The surface this nanobody covers is mixed: a helix end and a loop offer greasy side chains and exposed backbone, and a neighboring strand carries charged residues. It belongs to a thioredoxin family protein from Alkalibacillus, perhaps one domain of it. Every structure and every binding effect below was computed from modelled interfaces; none was measured.

Target: MSQTETLQSIEEVRAFVAENDHALLFISSQGCSVCSALWPRIQDELETYDNIALGYVDVDEVKEVSGEYLVFTAPITLVFQNQKEVMREDRFIRIEAFSEKMDLMLT
Starting nanobody: QVQLVESGGGLVQAGGSLRLSCAASGITSSNFQAGWYRQAPGKERELVAGIDWDGSITYYADSVKGRFTISRDNAKNTVYLQMNSLKPEDTAVYYCAALVFLLHGEIYWGQGTQVTVSS

Modelled complex:
Amino acid sequence: MSQTETLQSIEEVRAFVAENDHALLFISSQGCSVCSALWPRIQDELETYDNIALGYVDVDEVKEVSGEYLVFTAPITLVFQNQKEVMREDRFIRIEAFSEKMDLMLT
Amino acid sequence: QVQLVESGGGLVQAGGSLRLSCAASGITSSNFQAGWYRQAPGKERELVAGIDWDGSITYYADSVKGRFTISRDNAKNTVYLQMNSLKPEDTAVYYCAALVFLLHGEIYWGQGTQVTVSS
């Protein structure tokens, strides 16, 4: 099962990306209804993998992520492979296509 | 090869204006996000303004809201920062940055242009 954690500082975000060979950051904001609907769906799609870490970040609590990753909107889903950003999806993410890409990367 | 070339920096009196330009080359499409960062001596680099690929979404740091305007001309692959009502605390090296996702989602940096605001 994938491991999920809430990240509360830019130091935690940096460590999370550095410590996991496959990492997903979900960048949310307060009051974002699309974020509230999308995050559980992403977790469900990746539940069966044990080689990816899932991180949740509220941009209103960790404002540094905007500058760190050049992020201006929420939700944004970032995927890192070996500390390198390889995928970036906005609110118009197509879950089936996303899941296929993740399966190819993780298996 | 992606290259970002900044221009428009210089010395200006407080209350004055400058317009920075960032010309991007080596990108085969206009699909890139861009930002202006600044770094003053002894301080961390900070994102000042950002703009998405079609200009529909912009971001400004609180310290520059209402004074700075980011824009882009995709026909020229150029991003601009209009800086009005400049203050001495705006003195820094300004860097253009671009995120070109089709090139492995990396952020590319310009060499920087100095902006000095005298009192």
């Amino acid at each position: 099962m994938s491991q999920t954690e809430t990240l509360q500082s830019i130091e935690e975000v940096r460590a999370f990306v550095a410590e996991n060979d496959h990492a997903l950051l979900f960048i949310s904001s307060q009051g974002c209804s699309v974020c509230s609907a999308l995050w559980p769906r992403i977790q469900d799609e990746l539940e069966t993998y044990d080689n990816i870490a899932l991180g949740y970040v509220d941009v209103d609590e960790v404002k540094e992520v905007s500058g760190e990753y050049l992020v201006f909107t929420a939700p944004i889903t970032l995927v890192f492979q070996n500390q390198k950003e390889v995928m970036r999806e906005d609110r118009f993410i197509r879950i089936e296509a996303f899941s296929e890409k993740m399966d190819l990367m993780l298996t | 090869q992606v290259q970002l070339v900044e221009s428009g920096g210089g010395l200006v009196q407080a209350g004055g204006s400058l317009r920075l330009s960032c010309a991007a080359s080596g990108i085969t499409s206009s699909n890139f996000q861009a930002g202006w960062y600044r770094q003053a001596p002894g301080k961390e680099r900070e994102l000042v303004a950002g703009i998405d690929w079609d200009g529909s979404i912009t971001y400004y740091a609180d310290s520059v809201k209402g004074r700075f305007t980011i824009s882009r001309d995709n026909a020229k692959n150029t991003v601009y920062l209009q800086m009005n009502s400049l203050k001495p605390e705006d003195t820094a090296v300004y860097y253009c940055a671009a995120l070109v996702f089709l090139l492995h989602g990396e952020i590319y940096w310009g060499q920087g242009t100095q902006v000095t605001v005298s009192s």

Numbering simply counts along each chain, not by an antibody scheme. In the starting model, the binder's Q33 (CDR1) and Y59 (CDR2) lay against the target's F72, and I57 (CDR2) against T73. From the framework, L47 covered S66 and G67, while Y37 packed on G67 and L70 and hydrogen-bonded to the backbone of G67. In CDR3, L99 and F101 rested on R88.

The first step was D52F/E106L. D52, in CDR2, grazed the target's F72, and E106, in CDR3, grazed K84. The pair was expected to hurt binding badly, so the starting design remained the current lead. The model settled on no reliable placement, so new contacts cannot be read. Losing a negative charge near K84 may have contributed.

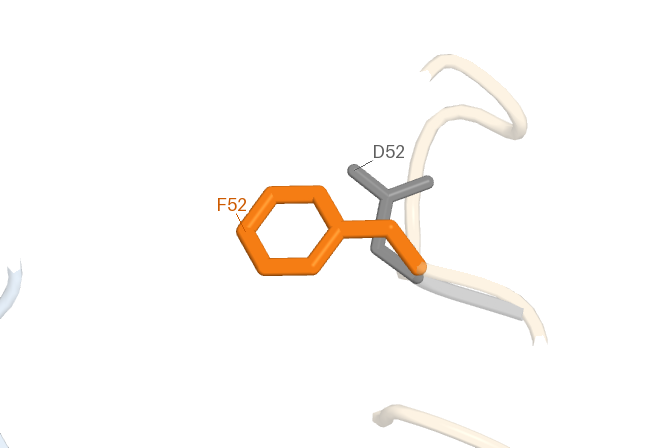
Close-up of D52F, laid onto the earlier design's pose, with the old side chain gray, the new one orange and blue reserved for target residues, none of which is close enough to be drawn. Throughout, dashed lines are the polar contacts of just the one model drawn; the description keeps to bonds found in a majority of the models.

Next came L99Q/I107K, both in CDR3. L99 packed on R88, and I107 lightly touched E68, Y69 and L70. The double mutant was inferior by the score, and the current lead stood. Its placement was uncertain too. Swapping a greasy leucine for a polar glutamine may have cost something, but neither mutation was tested alone.

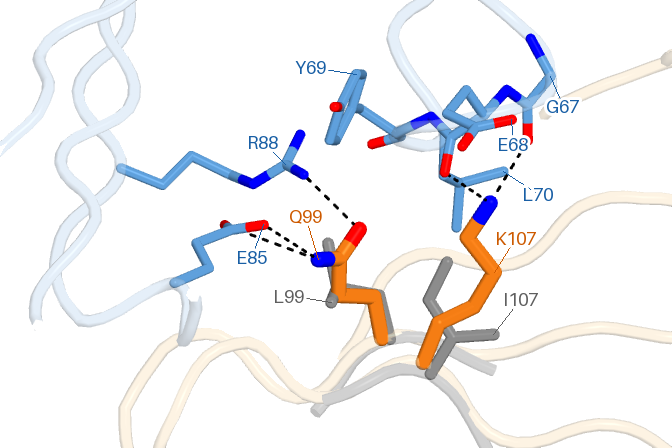
Close-up of L99Q and I107K near the target's G67, E68, Y69, L70, E85 and R88.

The following step kept I107K but paired it with Q33I, replacing the CDR1 glutamine that packed on F72. This combination was far superior by the score and became the current lead. I33 packed on L70, while the side chain of K107 hydrogen-bonded to the backbone of G67 and E68 and packed on L70. L99 and F101 lost their packing on R88. A greasy residue facing L70 and a positive charge near E68 both seem suitable, though the credit is shared.

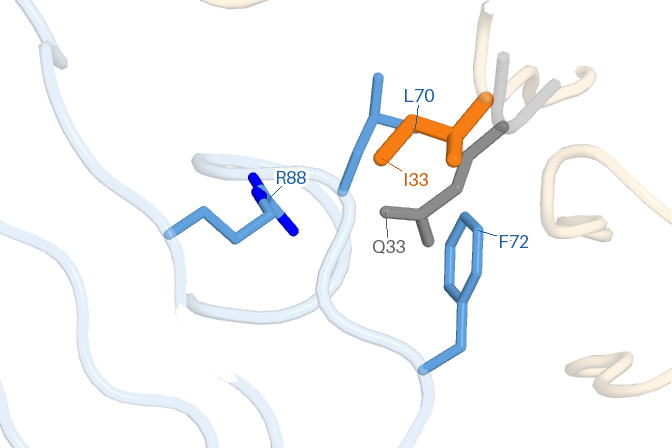
Close-up of Q33I near the target's L70, F72 and R88.

Y59D/K107E then changed two contact residues of that lead: Y59, now packed on S66 and F72, and K107, with its backbone hydrogen bonds. The change was expected to hurt severely and was dropped. No dependable pose emerged. A negative charge at 107 would probably be unwelcome beside the target's E68.

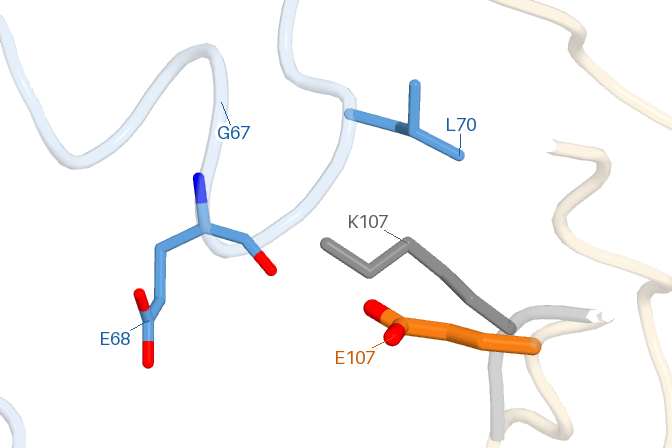
Close-up of K107E, laid onto the earlier design's pose, near the target's G67, E68 and L70.

I57Q/Y59K/L99A/K107E altered four positions at once. I57 packed on T73, Y59 on S66 and F72, and K107 held G67 and E68, while L99 made only light contact with L70, E85 and R88. By the score the set was far inferior, leaving the lead in place. With no trustworthy pose and four mutations together, blame cannot be divided, though K107E again put like charge near E68.

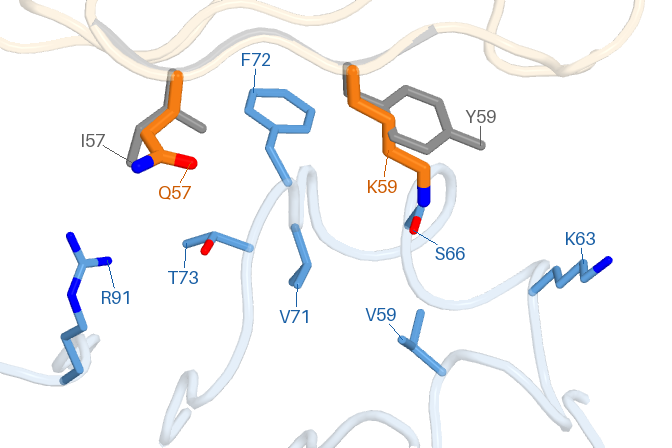
Close-up of I57Q and Y59K, laid onto the earlier design's pose, near the target's V59, K63, S66, V71, F72, T73 and R91.

I51T/L99S was a smaller change. I51, in CDR2, brushed F72; L99 still lay loosely near L70, E85 and R88. Even so, a large loss was expected, and the lead was kept. T51 still brushed F72, but S99 reached only L70. Both new side chains are smaller and more polar, which may suit this greasy area poorly.

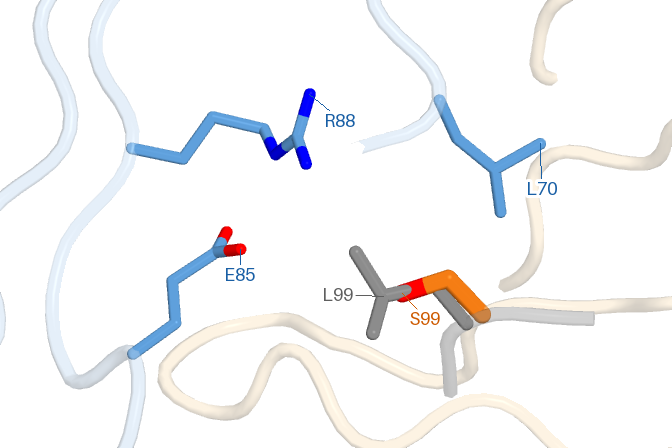
Close-up of L99S near the target's L70, E85 and R88.

I57V/G105T paired a trim in CDR2 with an addition in CDR3. I57 packed on T73, and G105 just touched E85. The result was level with the lead, which was retained. V57 touched F72 and T73 lightly. T105 packed on E85 and bonded to it through both backbone and side chain. L47 gained L70 and F101 gained R88, but K107 no longer packed on L70. Gains and losses may simply have balanced.

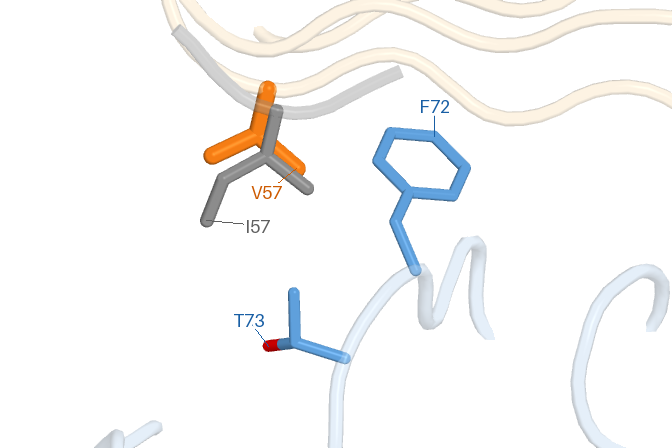
Close-up of I57V near the target's F72 and T73.

I51F/Y59F stayed within CDR2, where I51 brushed F72 and Y59 packed on S66 and F72. It was expected to hurt badly, and the lead was unchanged. F51 still only brushed F72, and F59 kept F72 but lost S66. I33 gained contact with F72 and R88, and L47 with F72, so contacts alone do not explain the size of the drop. Loss of tyrosine's polar hydroxyl near S66 is one possible reason.

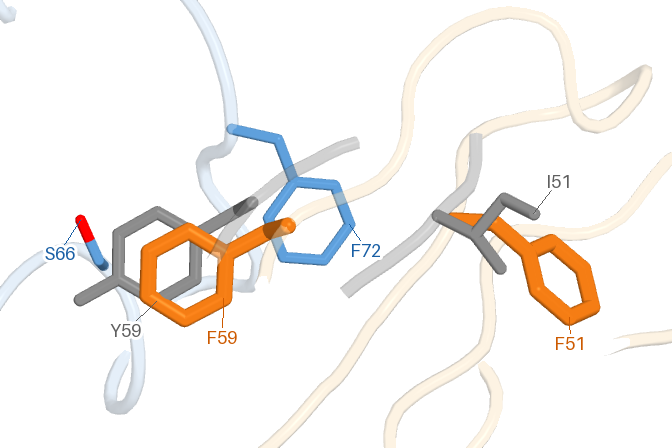
Close-up of Y59F and I51F near the target's S66 and F72.

T28P/S30G/F32Y/H104Y mostly changed residues away from the target: the three CDR1 positions had no steady contact, and H104, in CDR3, only grazed K84. The set was superior by the score and became the current lead. Y104 now packed on K84, and F101 on R88. The larger aromatic ring at 104 may have helped, but the CDR1 changes cannot be separated from it.

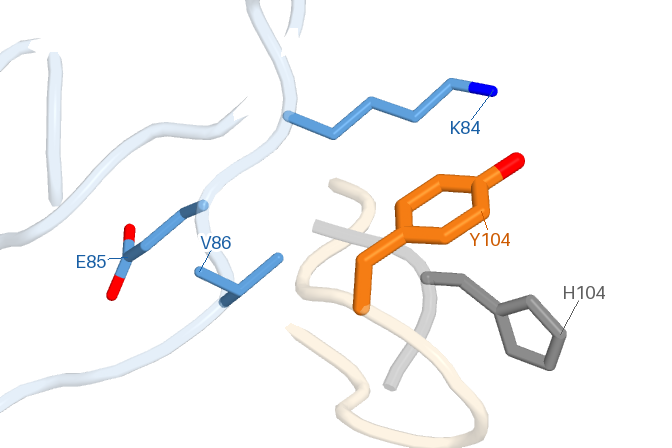
Close-up of H104Y near the target's K84, E85 and V86.

I33F/A34E/G35A/I51Q crowded four mutations around the greasy patch. I33 packed on L70 and F72; A34 touched both lightly, G35 touched L70 and I51 touched F72. A large loss was expected, and the lead survived. The model gave no firm pose. Charge at 34 and polarity at 51 may have been poor partners for L70 and F72.

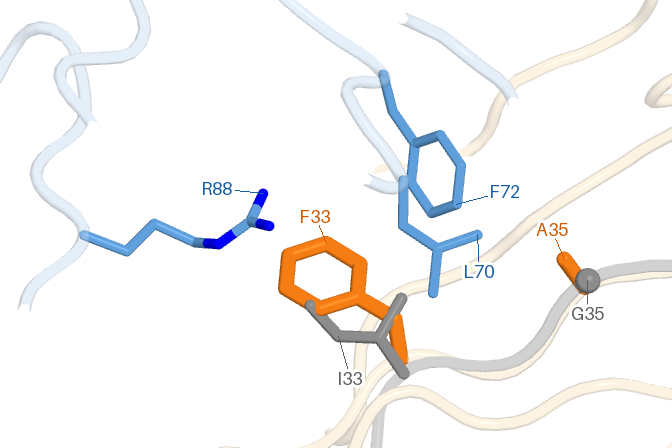
Close-up of I33F and G35A near the target's L70, F72 and R88.

A34L/G50D/F101N/Y104F again spread across three loops. A34 grazed L70 and F72, G50 in CDR2 grazed F72, F101 packed on E85 and R88, and Y104 packed on K84. This set was far inferior by the score and was set aside. Its pose was unreliable. Asparagine lacks the broad greasy ring of F101, a probable cost, but not one isolated here.

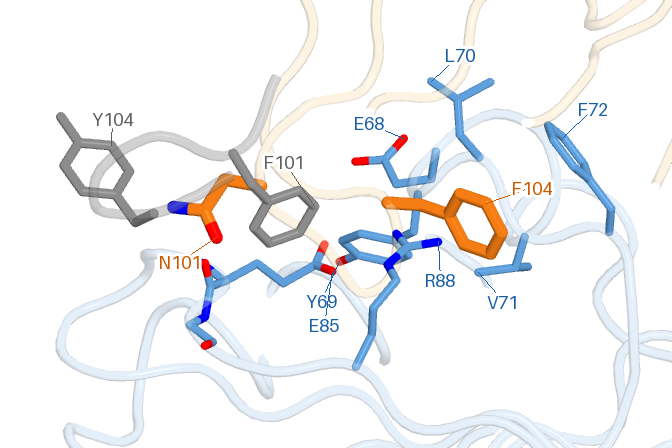
Close-up of F101N and Y104F, laid onto the earlier design's pose, near the target's E68, Y69, L70, V71, F72, E85, V86 and R88.

F101V/Y104H focused on CDR3, where F101 packed on E85 and R88 and Y104 on K84. Binding was expected to suffer greatly, so the lead held. V101 packed on V86 instead, and H104 only skimmed K84 and E85, while I33 gained R88. Both replacements are smaller, which may have reduced the covered surface.

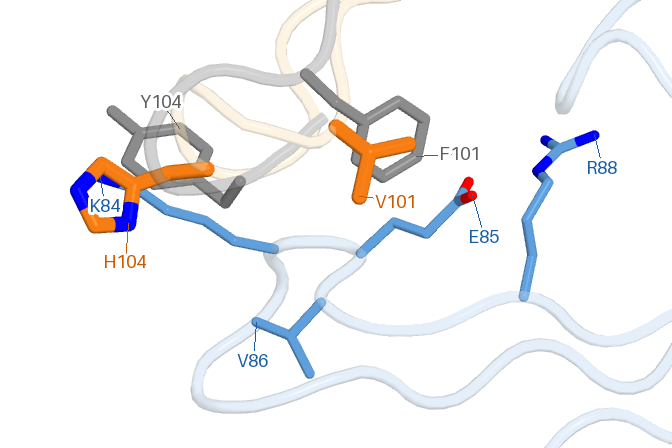
Close-up of F101V and Y104H near the target's K84, E85, V86 and R88.

A34H/G35A/I51Q/L99A returned to the greasy center. A34 lightly touched L70 and F72, G35 touched L70, I51 touched F72, and L99 now packed on L70. The outcome was far inferior by the score, with no change of lead. H34 and Q51 grazed F72, A35 grazed L70 and F72, and A99 barely reached L70. Elsewhere, L47 and I57 gained F72, but Y59 lost S66 and G105 lost its backbone hydrogen bond with E85. Alanine's smaller greasy surface at 99 is one likely factor.

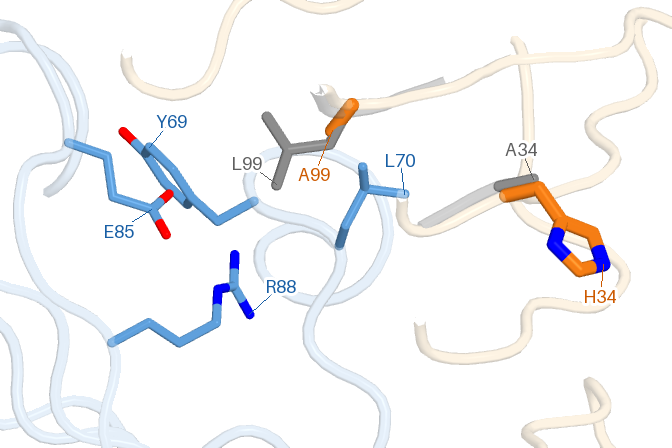
Close-up of L99A and A34H near the target's Y69, L70, E85 and R88.

Y59V/G105L changed Y59, packed on S66 and F72, and G105, whose backbone hydrogen-bonded to that of E85. It was expected to hurt strongly, and the lead was preserved. V59 kept F72 but not S66; L105 kept the backbone bond and packed on E85. D52 gained F72, while L47 lost S66 and F101 lost E85 and R88. Like phenylalanine, valine lacks the hydroxyl of Y59, which may matter near S66.

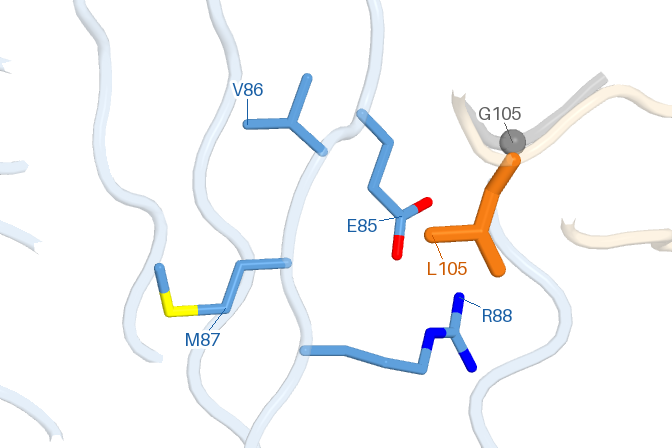
Close-up of G105L near the target's E85, V86, M87 and R88.

G30S/Y104H restored two starting residues: position 30 had no steady target contact, and Y104 packed on K84. The reversal was far inferior by the score, so G30 and Y104 stayed in the lead. Yet H104 still packed on K84, and L47 even gained L70. The contacts do not explain the drop.

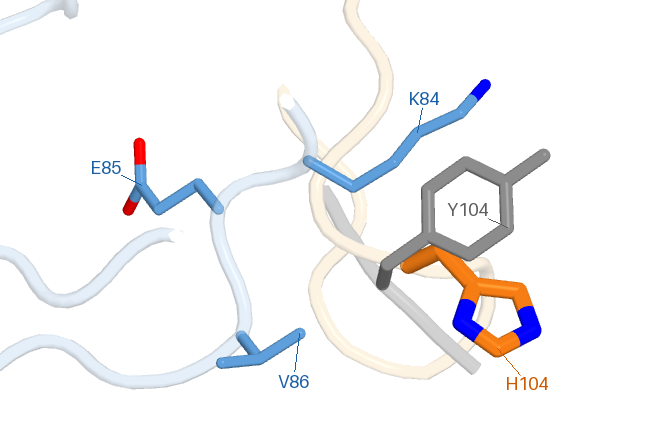
Close-up of Y104H near the target's K84, E85 and V86.

W53H/G105A joined a CDR2 residue with no steady target contact to G105, which held E85 through its backbone. The pair was superior by the score and became the current lead. A105 kept the backbone bond and added packing on E85. L47 gained L70, I57 gained F72, and F101 exchanged R88 for V86. Alanine's small side chain may suit this spot, but W53H could also have contributed.

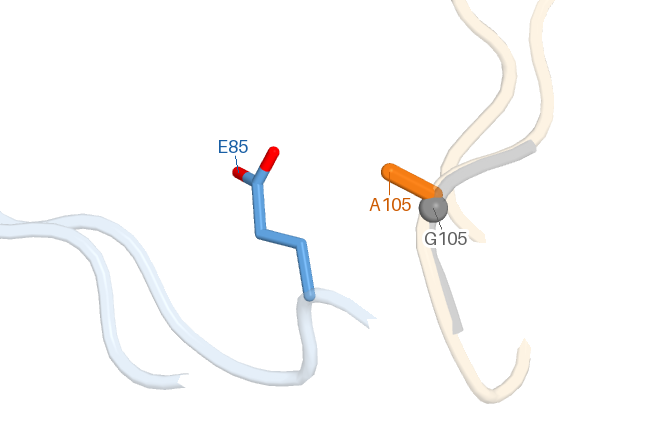
Close-up of G105A near the target's E85.

L99E/K107M changed two CDR3 contacts: L99, packed on L70, and K107, hydrogen-bonded to the backbone of G67 and E68. A severe loss was expected, and the lead was not replaced. E99 formed a salt bridge with R88 but sat near the like charge of E85. M107 packed on L70 without the hydrogen bonds, and the binder's D62 gained a salt bridge with K63. Repulsion at 99 and the lost bonds at 107 may together have outweighed the new salt bridges.

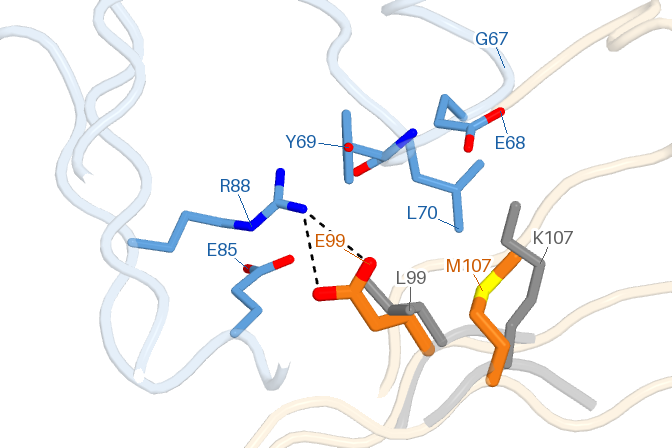
Close-up of L99E and K107M near the target's G67, E68, Y69, L70, E85 and R88.

The best design overall was therefore the lead set by W53H/G105A, which also carries T28P, S30G, F32Y, Q33I, H104Y and I107K. It was far superior to the starting design by the score, and its modelled interface was confident.

Final nanobody: QVQLVESGGGLVQAGGSLRLSCAASGIPSGNYIAGWYRQAPGKERELVAGIDHDGSITYYADSVKGRFTISRDNAKNTVYLQMNSLKPEDTAVYYCAALVFLLYAEKYWGQGTQVTVSS

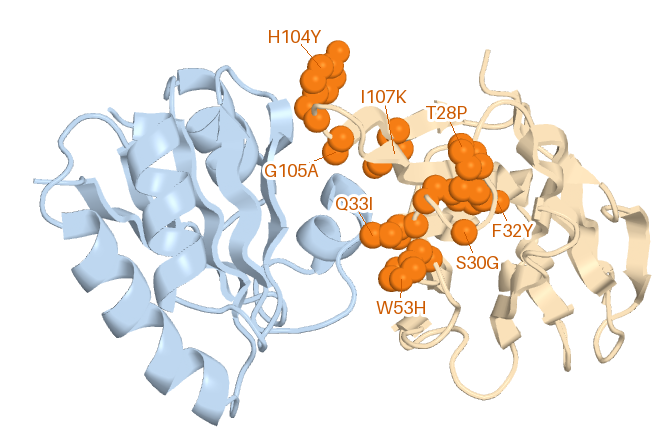
The whole final complex, with the target pale blue, the nanobody pale orange and the side chains that differ from the start shown as orange spheres.

For this target, the predictions favor a greasy center with polar anchors around it. Isoleucine at 33 and leucine at 99 face L70, with I33 also reaching F72; every replacement tried at 99 came in a losing set, whether polar, charged or merely smaller. Tyrosine at 59 covers S66 and F72, and none of its replacements, even phenylalanine, appeared in a winning set. Lysine at 107 suits the exposed backbone of G67 and E68, where glutamate and methionine both appeared only in losing sets. Y37 holds G67 as well, and L47 packs beside it, but neither was varied.

Along the strand, the predictions favor a large aromatic at 101 and tyrosine at 104, near K84, E85, V86 and M87. At 105, alanine was in a winning pair, threonine in a neutral one and leucine in a losing one, which hints at a preference for small residues. Position 57 seems to tolerate valine, at least alongside G105T. Best avoided are negative charge near E68 or E85 and changes to the close-set A34, G35 and I51, which fared poorly every time. Most of these mutations were tested in company, so each lesson is a strong lead to test singly, not a settled rule.